Our target is YycF, the transcriptional regulatory protein of a two-component signalling system in Bacillota. The site we are looking at combines helical surface, short strands and loops, one of which presents a tryptophan.

Here is the target sequence: MEIKIEGLFINPYKRTVIDKNDKHIYLTAKEFDLLYFLSSHKGQVFTKEQIYENVWGYDNAPDASNLSSFIRKLRLKIEPHPDNPRYIITVWGVGYKFSEK

And here is the starting design, a 66-residue minibinder: SRRRLRRLLDRLIRAYQQSRDRRFRRVLLNAMIATSRAILATGPPPGERRRVQDVLDMAEAEKEDQ

A model of the two together, with the target as the first chain:
């Protein structure tokens, strides 16, 4: 199911992300999987362990420090202001969530 | 003490969330990293250790954006 959020159009069938100006935002396979997972559960806080299990599965999960860096790289691609993100929100000491708005 | 360090960390996080100044945000990240490492060095209980380690990892990742 396509996800439409202010400024982003996420198509899981084509695995594409397009901004409001019809410009493609090019994501790696795992960057897309992470974005789609979080945006499919807007407002729900997920721990790093929950994100690993849902996006990478059991045998391919990076360590905890890799997730934080992965989130940063994803933010650089999709956030208008990566230092003050509107889509992927840090819940300090708990995990991450996708903004409800 | 660990309790005082924890209170300092909480204040630094709040200040970071409220700040818009790029240079000041970087100063706050460095302080959050140092404070988190100091707390971890005190040997906190497993739950507190996990939470503080997560804060440390998050702060280090955000610093890499700068």
């Amino acid at each position: 199911m396509e996800i439409k959020i202010e400024g982003l159009f996420i198509n899981p069938y084509k695995r594409t992300v397009i901004d409001k100006n019809d410009k493609h935002i090019y994501l790696t396979a795992k960057e897309f999987d992470l974005l789609y997972f979080l945006s499919s559960h807007k407002g729900q806080v997920f721990t790093k362990e929950q994100i690993y299990e849902n996006v990478w599965g059991y045998d391919n999960a990076p360590d905890a420090s890799n997730l934080s860096s992965f989130i940063r790289k994803l933010r650089l691609k999709i956030e208008p202001h990566p230092d003050n993100p509107r889509y992927i929100i840090t819940v300090w000491g708990v995990g991450y969530k996708f903004s409800e708005k | 003490s660990r309790r005082r360090l924890r209170r300092l960390l909480d204040r630094l996080i709040r200040a970071y969330q409220q700040s818009r100044d790029r240079r000041f945000r970087r100063v706050l990240l460095n302080a959050m990293i140092a404070t988190s490492r100091a707390i971890l060095a005190t040997g906190p209980p497993p739950g507190e250790r996990r939470r503080v380690q997560d804060v440390l990892d998050m702060a280090e990742a955000e610093k890499e954006d700068q």

Whenever I describe a structure or an effect on binding, I mean something computed, not something measured.

At the start, all three binder helices meet at target W92, surrounding it with I13, Y16, Q17, M32, V55, M58, A59 and E62. Helix 3 also forms salt bridges with target K48, R72 and R75. Each round is compared with the current lead, the best design up to that point.

## Round 1: R22K

With R22K, the binder is predicted to bind about as before. This helix 2 arginine forms a salt bridge with target D83, whereas lysine only grazes that residue. The bridge apparently contributes little, and we keep the starting design.

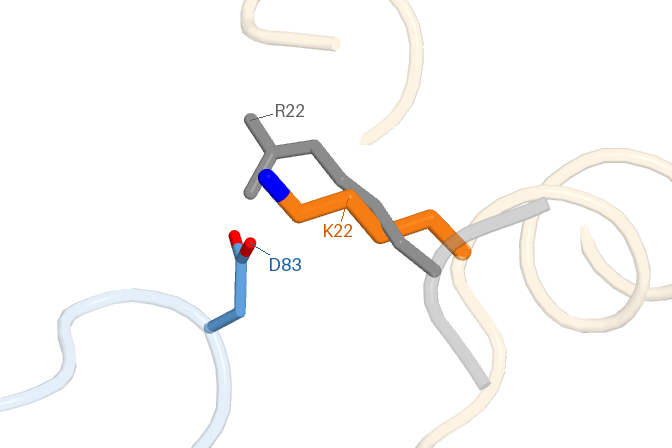
R22K beside target D83, with the old side chain in gray, the new one in orange and the target in blue. Only one of the repeated predictions is pictured each time, with dashes for its possible hydrogen bonds; the text follows the consensus of the predictions, so the two can differ.

## Round 2: A61D

The modelled interaction of the A61D variant loses strength against the current lead. The alanine, on helix 3, rests against target S68. The variant cannot be placed reliably, so a penalty for bringing charge into this contact is only an inference. Alanine stays.

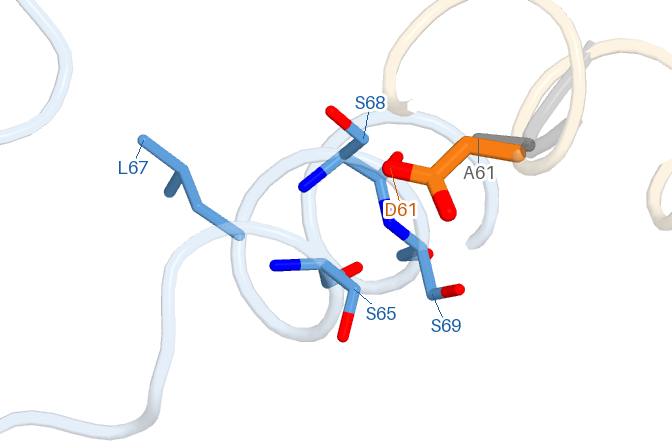
A61D laid onto the earlier design's pose, with target S65, L67, S68 and S69.

## Round 3: Q17R+M58E

For the binder carrying Q17R+M58E, predicted association is disfavored relative to the current lead. Q17 on helix 1 touches target W92, while M58 on helix 3 lies against target T90, W92, G95 and Y96. We get no dependable structure for the variant. Burying a carboxylate at 58 could be costly, but we cannot separate the substitutions, and neither is kept.

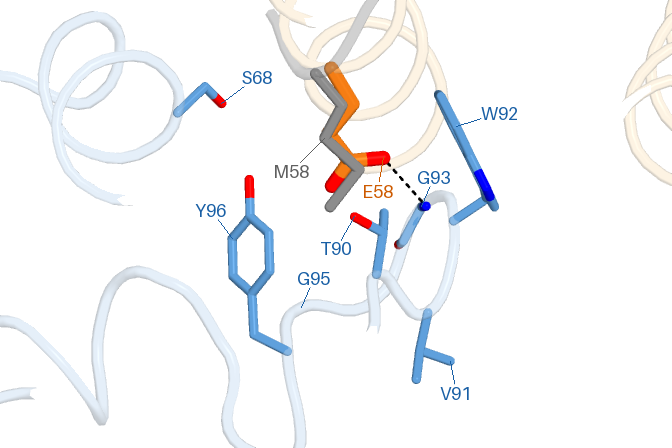
M58E among target residues including T90, W92, G95 and Y96.

## Round 4: R51N

Make R51N, and the binder is expected to bind about as readily as before. On helix 3, packing against target G93 gives way to a hydrogen bond with its backbone. Elsewhere, binder R22 loses its bridge to target D83. These changes may be small or may cancel, and the lead is unchanged.

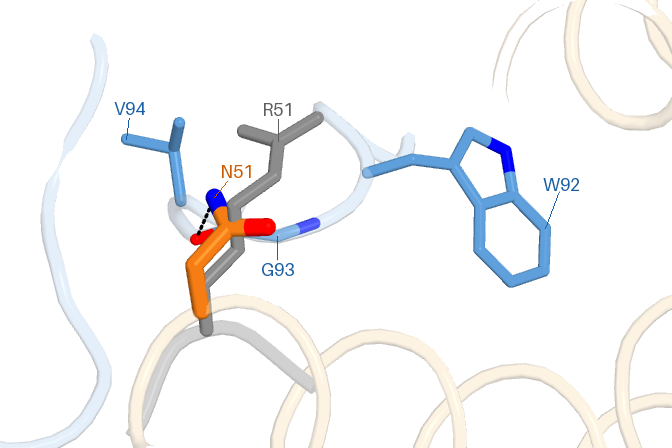
R51N beside target W92, G93 and V94.

## Round 5: E64A

The E64A variant roughly keeps the computed strength of the current lead. This helix 3 glutamate only brushes target R72, and alanine makes no lasting contact, so there seems to be little to lose. We keep E64.

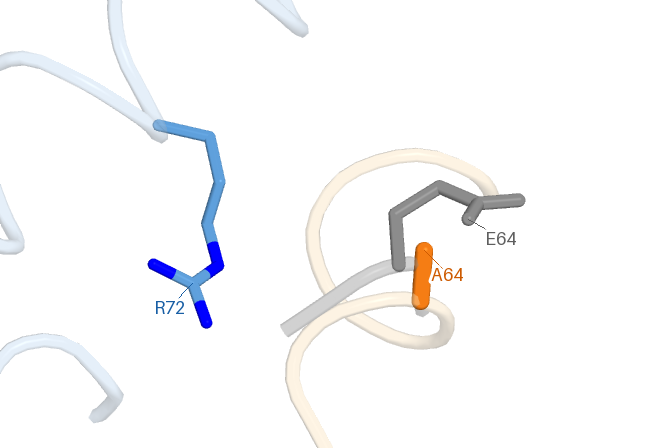
E64A near target R72.

## Round 6: R51L+E64D

With R51L+E64D, association is predicted to be less favorable. Both substitutions sit on helix 3: one puts a branched hydrocarbon beside target G93, and the other shortens the acid near target R72. No trustworthy pose emerges, so the contacts cannot explain the loss. We drop both.

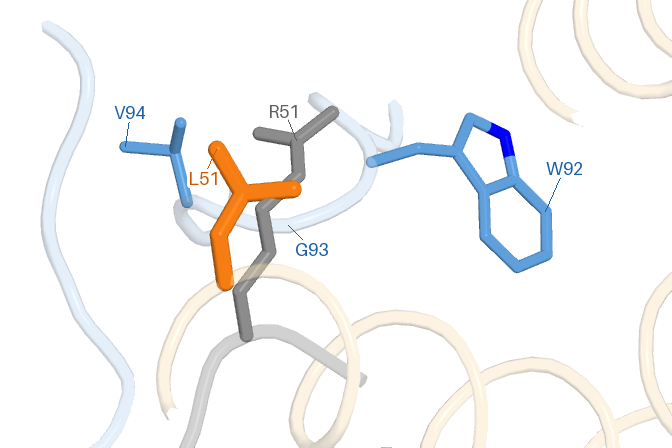
R51L beside target W92, G93 and V94.

## Round 7: M32R

Given M32R, the binder is predicted to bind far less readily. Methionine on helix 2 lies against target W92, and the arginine variant has no reliable placement. My inference is that a long, charged side chain fits poorly into the largely nonpolar cluster around that ring. Methionine stays.

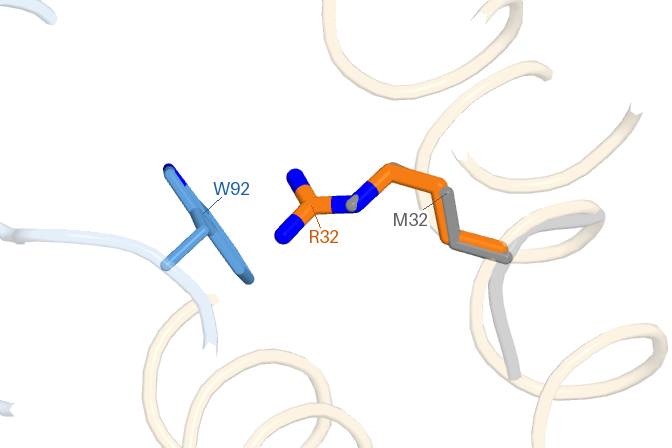
M32R laid onto the earlier design's pose, beside target W92.

## Round 8: A59V

The modelled interaction of the A59V variant loses a great deal of strength. A59 on helix 3 also contacts target W92, and again the variant's pose is uncertain. Valine is still nonpolar, so the likely problem is room for its extra methyl groups, perhaps along with its weaker preference for helices. We retain alanine.

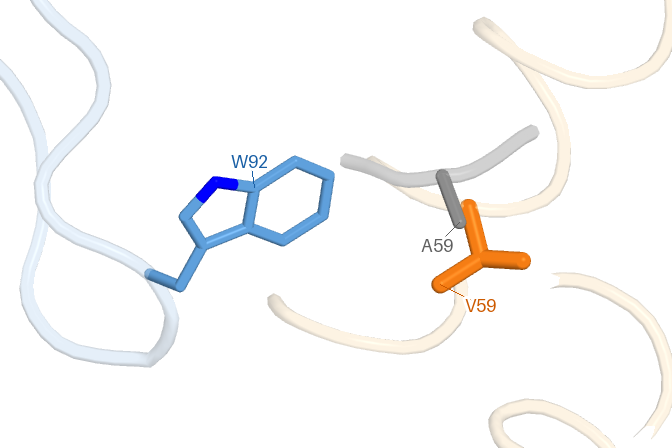
A59V beside target W92.

## Round 9: M58Q

For the binder carrying M58Q, predicted association is favored over the current lead. Glutamine still packs against target T90 and W92, and it adds hydrogen bonds to the backbone of target V91, G93 and G95, although binder R51 loses contact with G93.

Why might an amide suit this spot? It has roughly methionine's reach, and it can both donate and accept hydrogen bonds. The charged glutamate in round 3 can only accept them, though that comparison involves a second substitution. We carry M58Q forward.

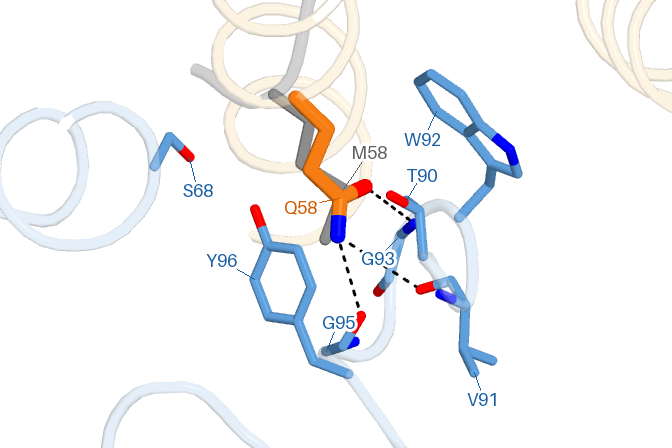
M58Q with target residues including T90, V91, W92, G93 and G95.

## Round 10: Y16I+E64L

Add Y16I+E64L, and the binder is expected to bind more readily. Isoleucine on helix 1 preserves the contact with target W92. Binder position 64, which in the current lead rests on target R72, now meets target P82 and D83. Binder R20 and R25 gain hydrogen bonds to target N84, while Q17 leaves W92. Leucine against proline is a plausible nonpolar match, but the credit belongs to the pair, and both join the lead.

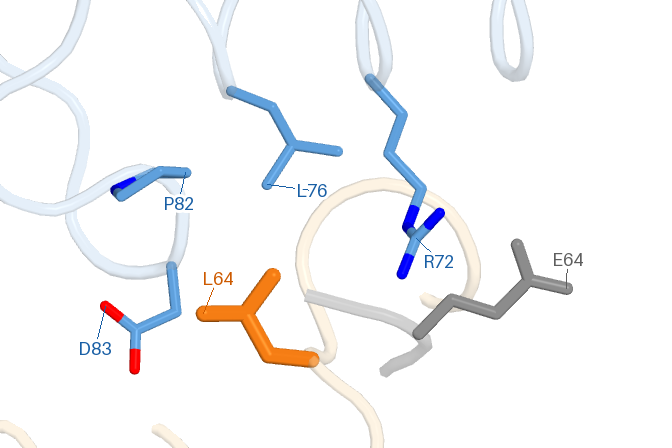
E64L with target R72, L76, P82 and D83.

## Round 11: A61D

On this new background, the A61D variant loses predicted strength against the current lead. This time we have a pose: aspartate hydrogen bonds to target S68 and contacts R72 as well. The added contacts do not explain the loss, though they may fail to repay the cost of stripping water from a carboxylate. Alanine remains.

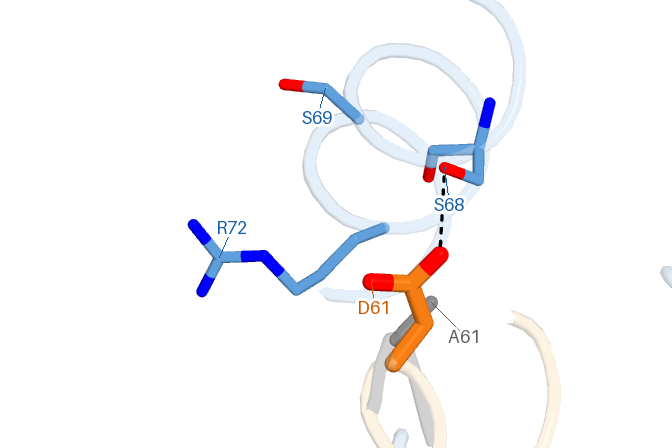
A61D beside target S68, S69 and R72.

## Round 12: A61K+E62D

With A61K+E62D, computed association is strongly disfavored. On helix 3, lysine reaches target S68 and S69. The shorter acid at 62 keeps its bridge to target R75 and its contact with W92, but loses the hydrogen bond to T90 and the packing against R75 and P85.

The hydrogen bonds to target N84 also go, although binder D65 gains a bridge to target R72. Glutamate's reach may matter, but the lysine could share the blame. Neither is kept.

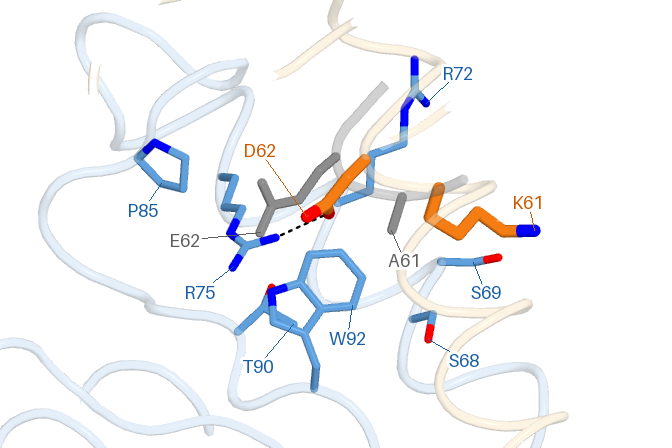
A61K+E62D with target residues including S68, S69, R75, T90 and W92.

## Round 13: D65L

With D65L, the binder is predicted to bind more readily. In the current lead, this aspartate at the end of helix 3 hardly reaches target R72. Leucine settles against target R72, R75, L76 and P82. Binder L64 also meets R72, and Q66 hydrogen bonds to the backbone of target D83, while R25 and E62 give up some contacts.

Remember that arginine has a hydrocarbon stem. Beside leucine and proline, those stems probably offer a nonpolar patch despite their charged tips. D65L goes forward.

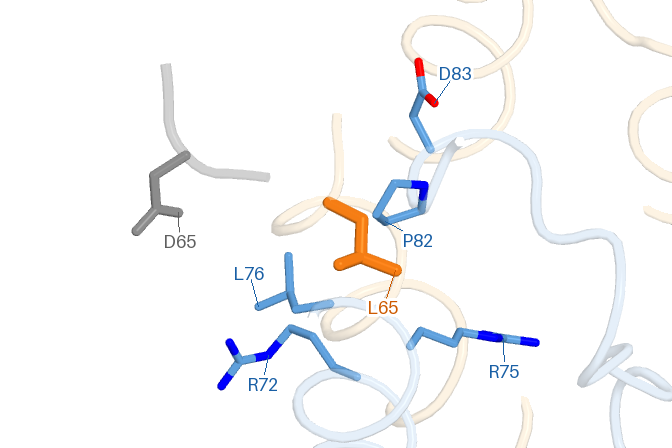
D65L, with the old binder laid onto the new pose, among target R72, R75, L76, P82 and D83.

## Round 14: L65E

The modelled interaction of the L65E variant is weaker than the current lead's. Glutamate finds no stable partner, even with target arginines nearby, and binder Q66 lets go of target D83. Both acids now trail leucine here, which supports the nonpolar reading of this patch. We keep leucine.

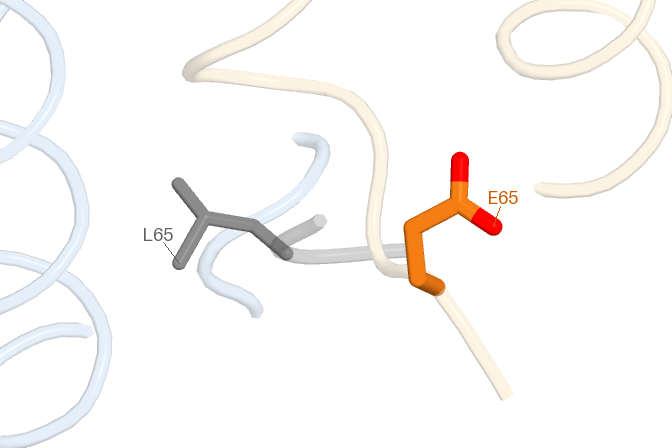
L65E, with the old binder laid onto the new pose and no target residue close enough to draw.

## Round 15: Q58T+L65R

For Q58T+L65R, predicted association is heavily disfavored, and the binder cannot be positioned with confidence. Threonine is probably too short to reproduce glutamine's bonds to target V91, G93 and G95, while arginine brings positive charge toward target R72 and R75. Either could contribute, and we take neither.

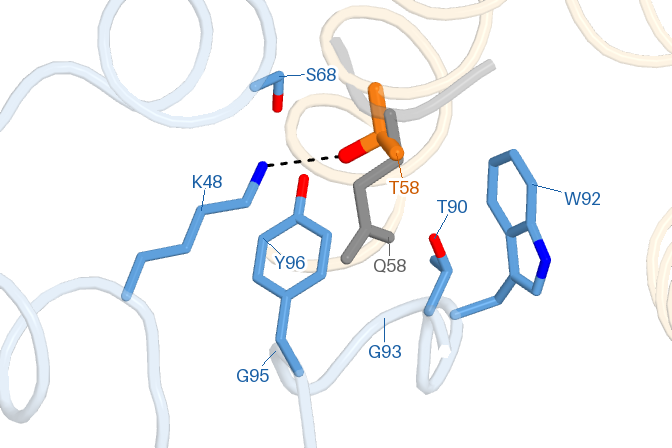
Q58T with target residues including T90, W92, G93, G95 and Y96.

## Round 16: V55H

Carrying V55H, the binder is expected to bind far less readily. Valine on helix 3 sits against target W92. Histidine touches both W92 and G93, while binder R51 loses its G93 contact. That modest exchange does not explain so large a drop, though a bigger, more polar ring may fit badly here. Valine stays.

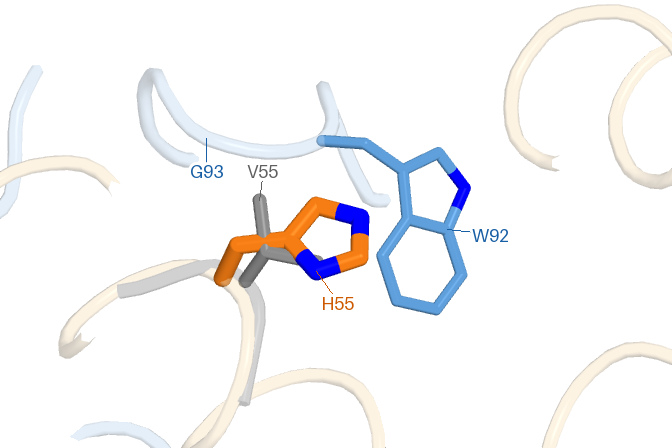
V55H beside target W92 and G93.

## What the target wants

The best design of the series carries Y16I+M58Q+E64L+D65L. Its predicted binding is far better than the starting design's, and its interface is modelled with confidence.

Here is its sequence: SRRRLRRLLDRLIRAIQQSRDRRFRRVLLNAMIATSRAILATGPPPGERRRVQDVLDQAEAEKLLQ

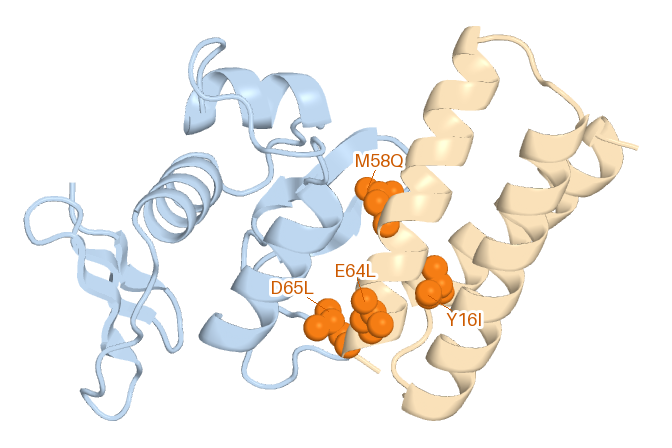
The whole final complex, with the target in pale blue, the binder in pale orange and the side chains that differ from the start as orange spheres.

So what should you take away? The predictions favor a close, nonpolar enclosure for target W92, built here from binder I13, I16, L29, M32, V55 and A59. They argue against charge at 32 and extra bulk at 55 or 59.

Beside that enclosure, they favor glutamine at binder position 58 to bond with the target backbone, and alanine over aspartate at 61. Glutamate at 62 reaches both target R75 and T90 and looks worth preserving, though it is never changed alone. Binder positions 22 and 51 tolerate the polar replacements tried.

At the end of helix 3, the predictions favor leucine at 65 and, with less direct evidence, at 64. Avoid choosing an acid just because the target has an arginine nearby: around target R72, R75, L76 and P82, the modelled preference is for nonpolar packing.